# Minibinder mutations against a cupin domain-containing protein

The target was a cupin domain-containing protein from Terriglobus.

Target sequence: MKYLFGATFALAVVASPLVAQTAVPPSDMVTAATLRSTGDDLLKQARASKDGIAFKVLLTRPDGAEQLAVRVKSGQGEWHQDFADVLIGLEGEAEVVTGGTVVNAKDTAPGEKRGDSVSGGKRQPFHAGDAIRIEPGTPHQMILKPGSTFRYFVVKVRAK

Starting binder sequence: MLSAEQILDKAVAYMNSKELVPKEELDQLEKEIKEFKEAQPDEKDAIAFMYDLASMVQHKVKN

Folding the sequences together gives this model.
């Protein structure tokens, strides 16, 4: 028997949080070991991909997402209306271009554009240990030298 | 019609799968997102994530 309304109210009885919607834990760590093994798997996937990239979504929340990405080729030009991207380099070599214009841009979804590259903009080395925040509406592209690889953590932050 | 959680879980499963995604499955996902948006347009955060994930799934589509 469940306790009376008063006692069970303290337990957030049954009319309580929709048990079907899993409660968000107070914290959710991705360990370095998990990032290493996931990155090794993603590297194999990226090498098999026509676009030279693989991702894994590690966490989603109403205000954002965390992802691990591995590239073995330069990326497309990208543009996001609804998100800032925070990129954190983990391993390998890359450059990042921000600003400018997405070349041959297509709307791939509402608020999302992709294209062949970014022309113009600021091109910067982006190494393991570096972090960059790319604001919503900013064209960007990751560039790799042939034969190199790059692993990075992505935090997507919902724009208002 | 799928719930926001069902659509997001499906998109994440495509992203996290080691297998390529058939084009018709991505097309179906995009249709489900559109139907959700039409039915619940005020769910702006969920809709934005659905479309962001769908754009990323395009890297995993079979040629």
């Amino acid at each position: 028997m469940k306790y009376l309304f008063g006692a069970t109210f303290a337990l957030a009885v049954v009319a309580s949080p929709l048990v079907a919607q899993t409660a968000v834990p107070p914290s959710d760590m991705v360990t370095a070991a998990t990032l290493r093994s996931t990155g090794d798997d993603l590297l194999k996937q990226a090498r098999a991909s026509k676009d030279g990239i693989a991702f894994k979504v590690l966490l989603t929340r109403p205000d954002g997402a965390e992802q691990l990405a591995v590239r073995v080729k330069s990326g497309q030009g990208e543009w996001h209306q609804d998100f800032a991207d925070v990129l954190i380099g983990l391993e390998g070599e890359a450059e990042v271009v921000t600003g400018g214009t997405v070349v041959n841009a297509k709307d791939t979804a509402p608020g999302e554009k992709r294209g062949d590259s970014v022309s113009g903009g600021k091109r910067q080395p982006f190494h393991a240990g570096d972090a960059i925040r790319i604001e919503p509406g900013t064209p960007h592209q990751m560039i790799l030298k042939p034969g190199s690889t790059f692993r990075y953590f992505v935090v997507k932050v919902r724009a208002k | 019609m799928l719930s926001a959680e069902q659509i997001l879980d499906k998109a994440v499963a495509y992203m996290n799968s080691k297998e390529l995604v058939p084009k018709e499955e991505l097309d179906q996902l995009e249709k489900e997102i559109k139907e959700f948006k039409e039915a619940q347009p005020d769910e702006k955060d969920a809709i934005a994530f659905m479309y962001d994930l769908a754009s990323m799934v395009q890297h995993k589509v079979k040629n």

Nothing was measured experimentally; all structures and binding effects are computational predictions.

## Step 1: M15V

M15V made the binder stickier toward the target in the prediction and was carried forward. In the binder's first helix, Met15 had rested against Phe55 and Val57 on a target strand, whereas the shorter valine reached only Val57. Losing a contact did not explain the gain, though a compact hydrophobic side chain may cost less to hold in place than flexible methionine.

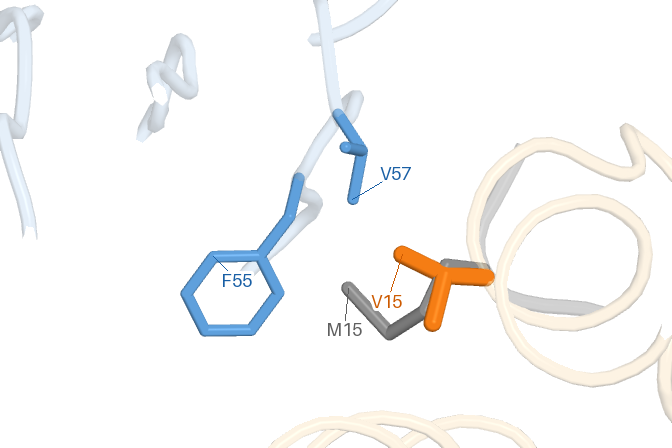
M15V beside target Phe55 and Val57, with the old side chain gray, the new one orange and target residues blue. Each close-up shows one of several predicted models, with close polar atoms joined by dashes; a bond that most other predictions lack is treated as absent in the text.

## Step 2: N16D+K37I

Against the best design so far, N16D+K37I was predicted to be far worse and was dropped. Binder Asn16, in the first helix, had lain against target Lys56 and Val57 and hydrogen-bonded to the Val57 backbone. Binder Lys37, in the second, had only grazed target Pro110. The variant could not be placed reliably. Aspartate lacks asparagine's hydrogen-bond donor, a plausible cause, but neither mutation was tested alone.

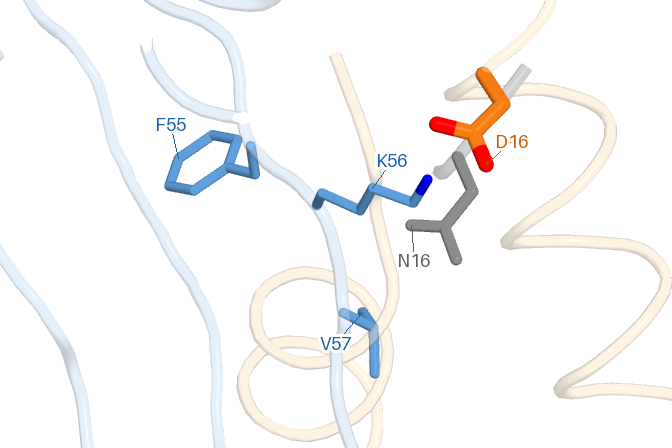
N16D laid onto the earlier design's pose, near target Phe55, Lys56 and Val57.

## Step 3: N16F+K60Q

For N16F+K60Q, computed binding showed a large loss, and the pair was rejected. No dependable binding arrangement emerged. Binder Lys60, in the third helix, had made only marginal contact with target Gln45, so suspicion fell more on position 16. Phenylalanine is much larger than asparagine, and its ring cannot replace the hydrogen bond to the target backbone.

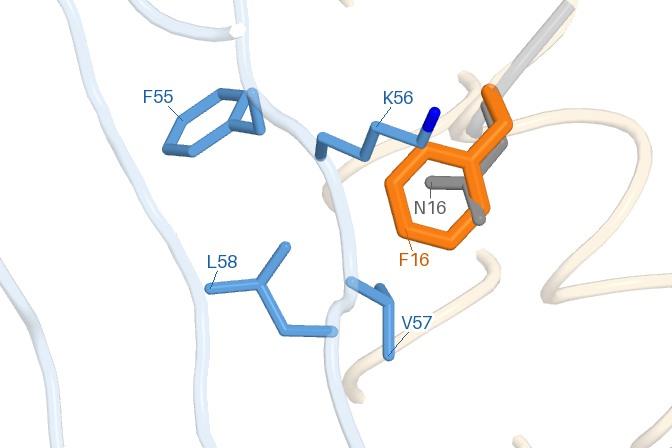
N16F laid onto the earlier design's pose, near target Phe55, Lys56, Val57 and Leu58.

## Step 4: D52M+H59Y

D52M+H59Y strengthened predicted binding, and both third-helix mutations were kept. Binder Asp52 had formed a salt bridge with target Lys156, but also sat against the target's hydrophobic Phe83 and near its negatively charged Glu112. Methionine touched all three, giving up the salt bridge but presumably relieving the repulsion.

Binder His59 had hydrogen-bonded to target Asp51 and leaned on Ile53 and Phe55. Tyrosine stayed in contact with these and hydrogen-bonded to target Gln76 and Arg114 instead. Elsewhere, binder Val15 reached target Phe55, the backbone of binder Ser55 bonded to target Arg114, and binder Gln58 bonded to the backbone of target Thr108. This step alone could not divide the credit.

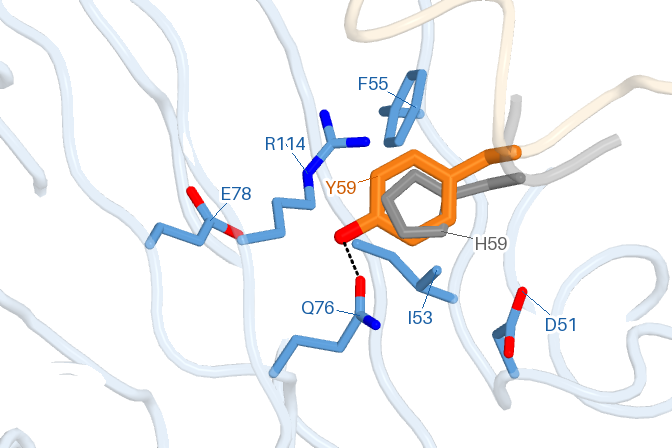
H59Y among target Asp51, Ile53, Phe55, Gln76 and Arg114.

## Step 5: N16Y+S55M

Compared with the best design so far, N16Y+S55M was computed to bind far worse and was discarded. Besides removing the binder's Asn16 amide, it replaced third-helix Ser55, which had hydrogen-bonded to target Thr108 and Arg114 and touched Glu112. The variant's position on the target was uncertain. Either bulky replacement could have disrupted a closely fitted polar contact.

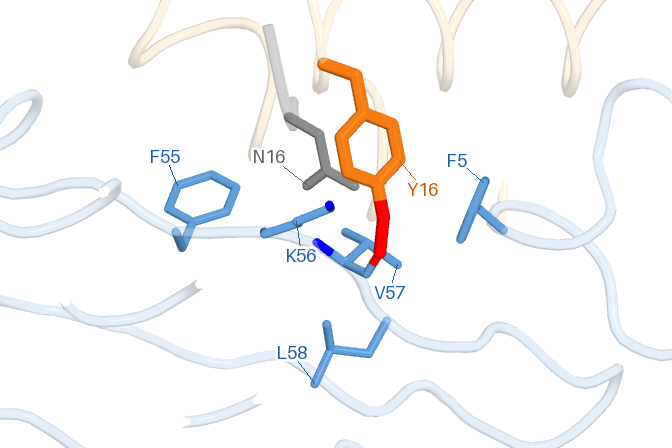
N16Y near target Phe55, Lys56, Val57 and Leu58.

## Step 6: F49L

The predicted result for F49L was a gain in binding, and it became part of the best design so far. In the binder's third helix, Phe49 had sat against target Gly64 and Phe83. Leucine kept Phe83 and met target Thr60 in place of Gly64, while binder Met52 lost touch with target Glu112. A smaller aliphatic side chain may have fitted beside Phe83 more easily than a rigid ring.

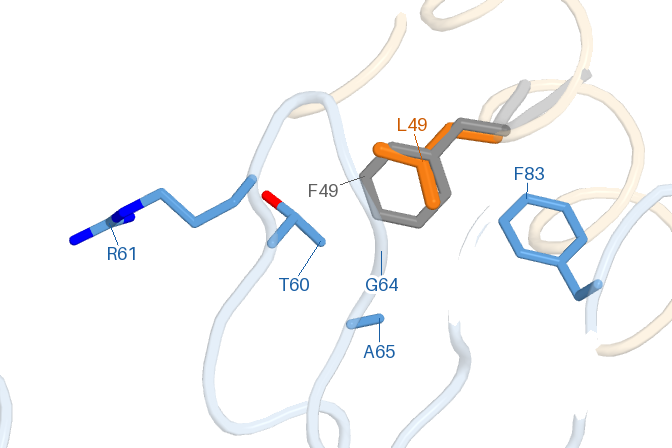
F49L beside target Thr60, Gly64 and Phe83.

## Step 7: Y59H

Y59H left the modelled binder about as sticky as before, so tyrosine stayed. Histidine preserved the contacts with target Asp51, Ile53 and Phe55, hydrogen-bonding to Asp51 and Arg114 rather than Gln76. Binder Val15 slipped away from target Phe55. Either polar ring apparently served here, which suggested that D52M had supplied much of the gain in step 4, although this comparison was made with F49L present.

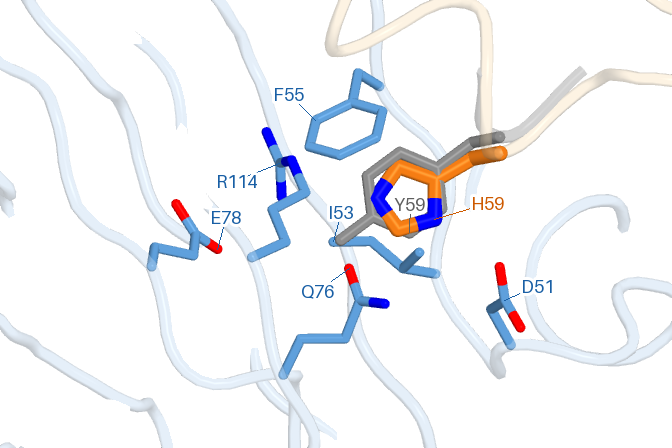
Y59H among target Asp51, Ile53, Phe55, Gln76 and Arg114.

## Step 8: D45Y

Set against the best design so far, D45Y came out far worse in the prediction and was dropped. Binder Asp45, early in the third helix, had formed a salt bridge with target Arg158; tyrosine merely rested against that arginine. The backbone hydrogen bond from binder Lys44 to Arg158 also disappeared, as did the contact between binder Leu49 and target Thr60. Binder Met52 regained target Glu112, but such packing seemed a poor substitute for the charge pair.

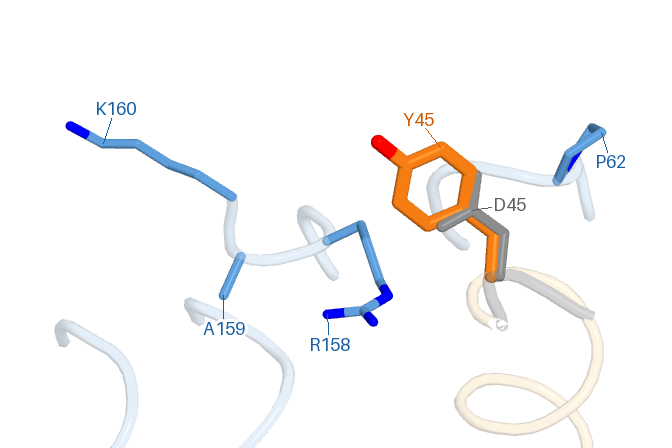
D45Y near target Pro62, Arg158 and Lys160.

## Step 9: A48W

A48W brought a large loss in predicted binding and was rejected. Binder Ala48, in the third helix, had nestled against target Asp82, Phe83 and Arg158. Tryptophan gave up Asp82 and reached target Asp63 and Gly64, and the binder shifted. Binder Leu49 came off target Phe83, and binder Met56 off target Gln67. The site probably had too little room for an indole ring.

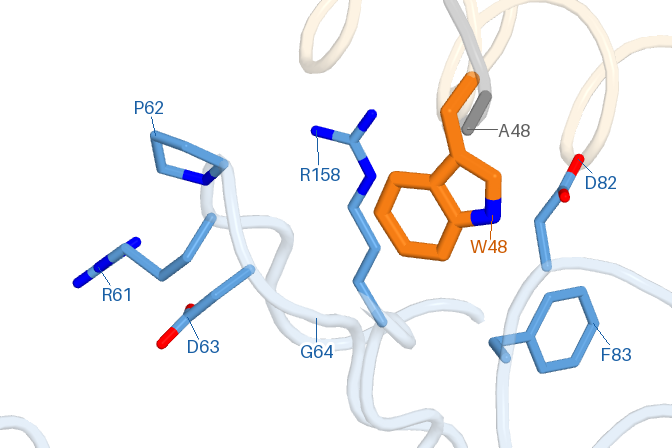
A48W among target Asp63, Gly64, Asp82, Phe83 and Arg158.

## Step 10: N16K+K18R

N16K+K18R made the binder far less sticky in the calculations, and neither mutation was kept. Binder Lys18, in the loop after the first helix, had formed a salt bridge with target Asp41. Arginine preserves that charge, whereas lysine at position 16 changes both length and charge, making N16K the likelier cause. No trustworthy complex was obtained to check this.

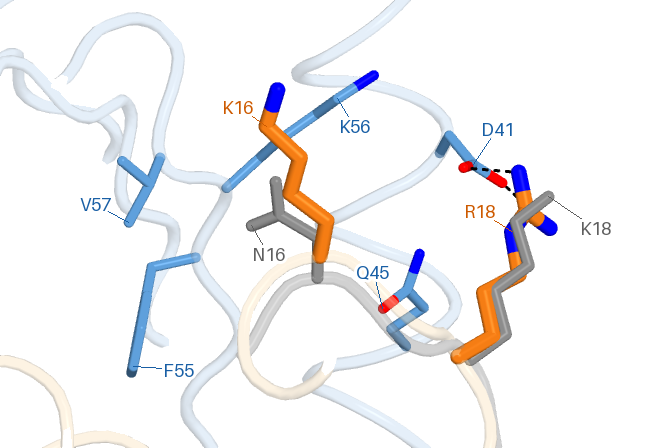
N16K+K18R near target Asp41, Gln45, Lys56 and Val57.

## Step 11: S55E+Q58R

S55E+Q58R was predicted to be roughly equivalent to the best design so far and was not adopted. Binder Glu55 formed a salt bridge with target Arg114, where serine had made a backbone hydrogen bond, and both new third-helix residues kept hydrogen bonds to target Thr108. Binder Tyr59 no longer lay against Arg114, however, and binder Leu49 exchanged target Thr60 for Gly64. The gains and losses may have cancelled.

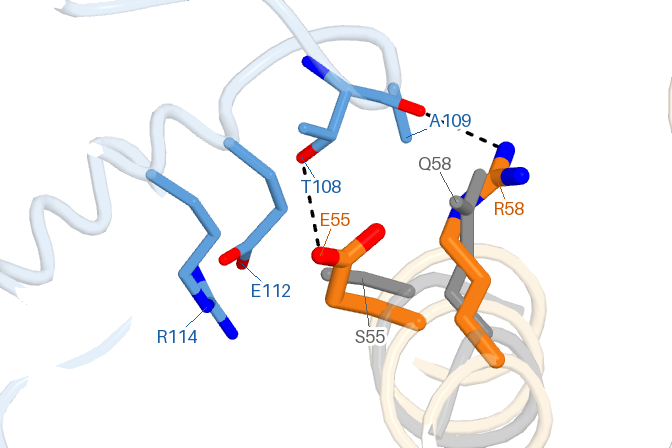
S55E+Q58R beside target Thr108, Ala109, Glu112 and Arg114.

## Step 12: D45T+Y59S

For D45T+Y59S, the computed result was a large loss of binding, and the pair was discarded. Binder Thr45 touched target Pro62 and Arg158 but could not form the salt bridge. Binder Ser59 only brushed target Asp51 and Phe55, losing tyrosine's broad packing and its hydrogen bond to target Gln76. The backbone bond from binder Lys44 to Arg158 was lost again. Both ends of the third helix had given up interactions, so either mutation could have been responsible.

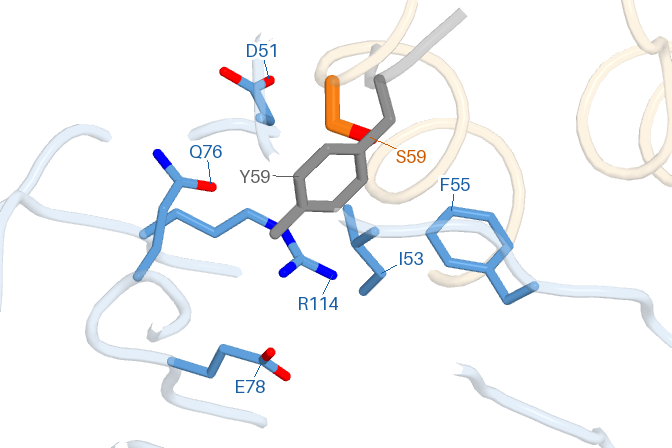
Y59S among target Asp51, Ile53, Phe55, Gln76 and Arg114.

## Step 13: N16Q+Y51M

N16Q+Y51M greatly weakened the binder's predicted hold and was dropped. Binder Tyr51, in the third helix, had lain against Ala109 and Pro110 in a target loop. Glutamine preserved the amide at binder position 16, yet the variant found no reliable placement. One extra methylene may have spoiled the hydrogen-bond geometry, although losing the tyrosine ring could also have mattered.

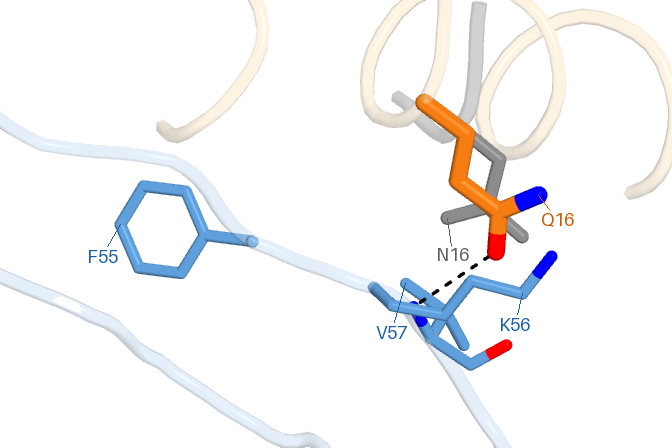
N16Q near target Phe55, Lys56 and Val57.

## Step 14: V12E

Predicted binding for V12E was on a par with the best design so far, and valine was retained. At this first-helix position, glutamate maintained the contact with target Val57 and added a hydrogen bond to target Thr60. Binder Leu49 also picked up target Pro62 and Gly64. The added contacts gave no clear benefit, perhaps because partly removing a carboxylate from water carries a cost.

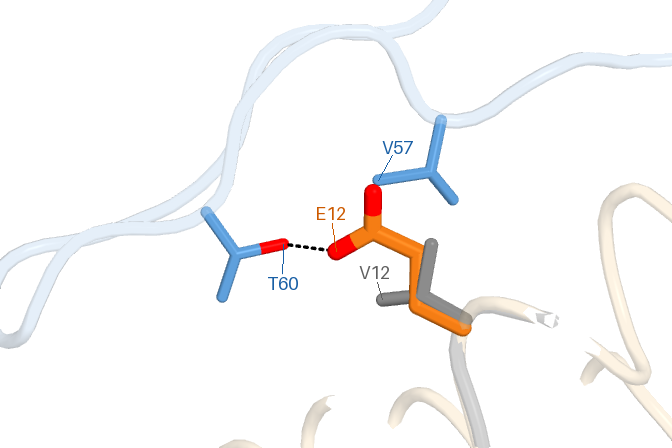
V12E beside target Val57 and Thr60.

## Step 15: L26V+E30F

Relative to the best design so far, L26V+E30F was predicted to bind better, and both second-helix mutations were carried forward. Binder position 26 had no persistent target contact with either residue. Binder Glu30 had only skimmed target Thr108, whereas phenylalanine settled against target Ala109; binder Gln58 lost its packing against Thr108. Hydrophobic cover for this loop was a plausible benefit, but an indirect contribution from L26V could not be excluded.

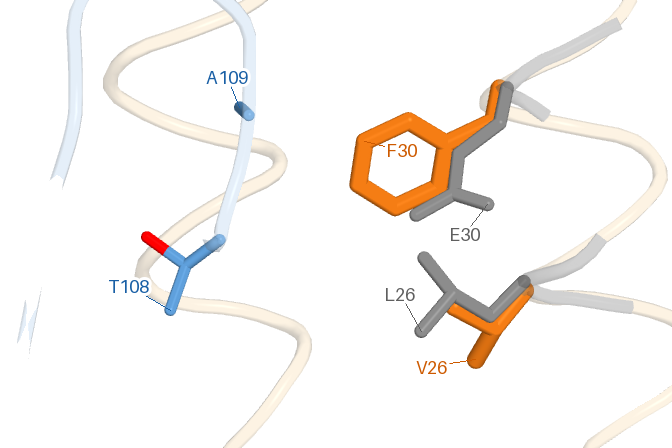
L26V+E30F with target Thr108 and Ala109.

## Step 16: Q58R

Q58R alone made the binder neither more nor less sticky in the prediction and was not kept. Like glutamine, arginine hydrogen-bonded to the backbone of target Thr108, and it also rested against that residue. Elsewhere, binder Asp45 lost a salt bridge with target Lys160. As in step 11, the position appeared to accept either long hydrogen-bond donor.

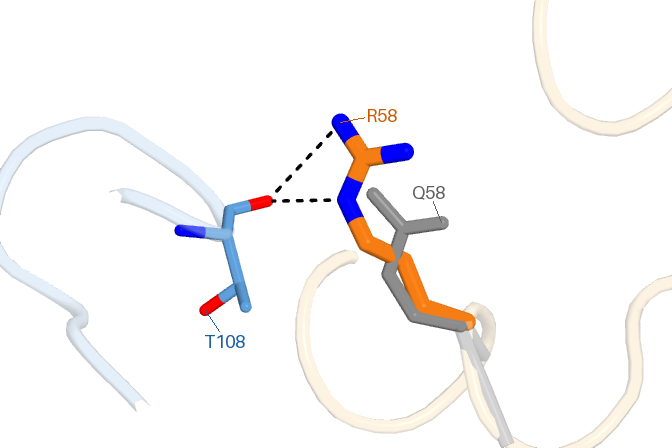
Q58R beside target Thr108.

## Step 17: A4L+L53S

A4L+L53S produced a loss in computed binding and was rejected. Binder position 4, in the first helix, made no lasting target contact before or after. Third-helix Leu53 had lightly touched target Val57 and Thr60, and serine lost even that. Hydrogen bonds also vanished from binder Ser55 to target Thr108 and Arg114, and from binder Gln58 to the Thr108 backbone. The mutated residues' own contacts explained little; altered packing within the binder may have unsettled the third helix.

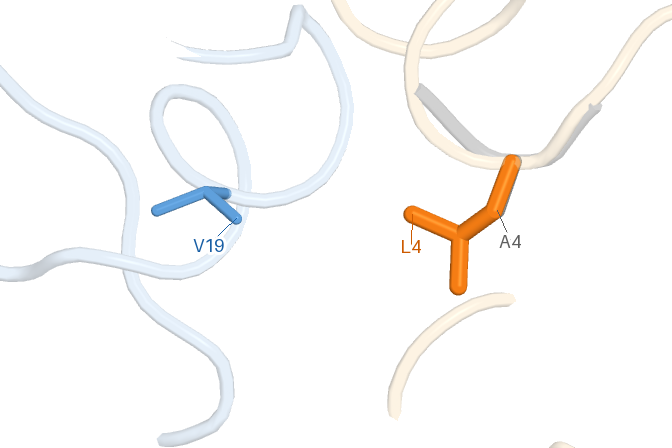
A4L with target Val19.

## The resulting design

The best design overall came from step 15 and carried M15V+L26V+E30F+F49L+D52M+H59Y. It was predicted to bind far better than the start, with a confidently modelled interface.

Final binder sequence: MLSAEQILDKAVAYVNSKELVPKEEVDQLFKEIKEFKEAQPDEKDAIALMYMLASMVQYKVKN

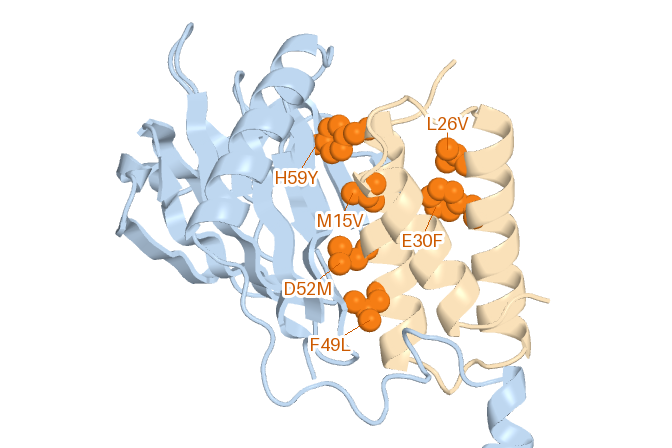
The final complex, with the target pale blue, the binder pale orange and side chains that differ from the start as orange spheres.

## What this target wants from a binder

Around the binder's first helix, the predictions favored Asn16 bonded to the backbone of target Val57, with valine preferred to methionine at position 15. Every variant replacing Asn16 fared far worse, although each carried a second mutation. Binder Lys18 paired with target Asp41, and binder position 12 accepted valine or glutamate.

Along the binder's third helix, they favored an acidic residue at 45 facing target Arg158 and Lys160, a small one at 48, and aliphatic side chains at 49 and 52 against target Phe83. Position 59 suited a ring able to pack and hydrogen-bond, either tyrosine or histidine. Binder Met56 lay against target Phe55 and Gln67 but was never varied.

Near the target's Thr108 to Arg114 stretch, the favored design placed binder Phe30 and Tyr51 against the Ala109 and Pro110 loop, with hydrogen-bonding side chains at binder positions 55 and 58. Adding charge at those last two positions brought no predicted advantage.

The predictions argued against replacing binder Asn16, adding bulk at 48 or removing the charge at 45. On the weaker evidence of paired mutations, they also discouraged serine at 53 or 59.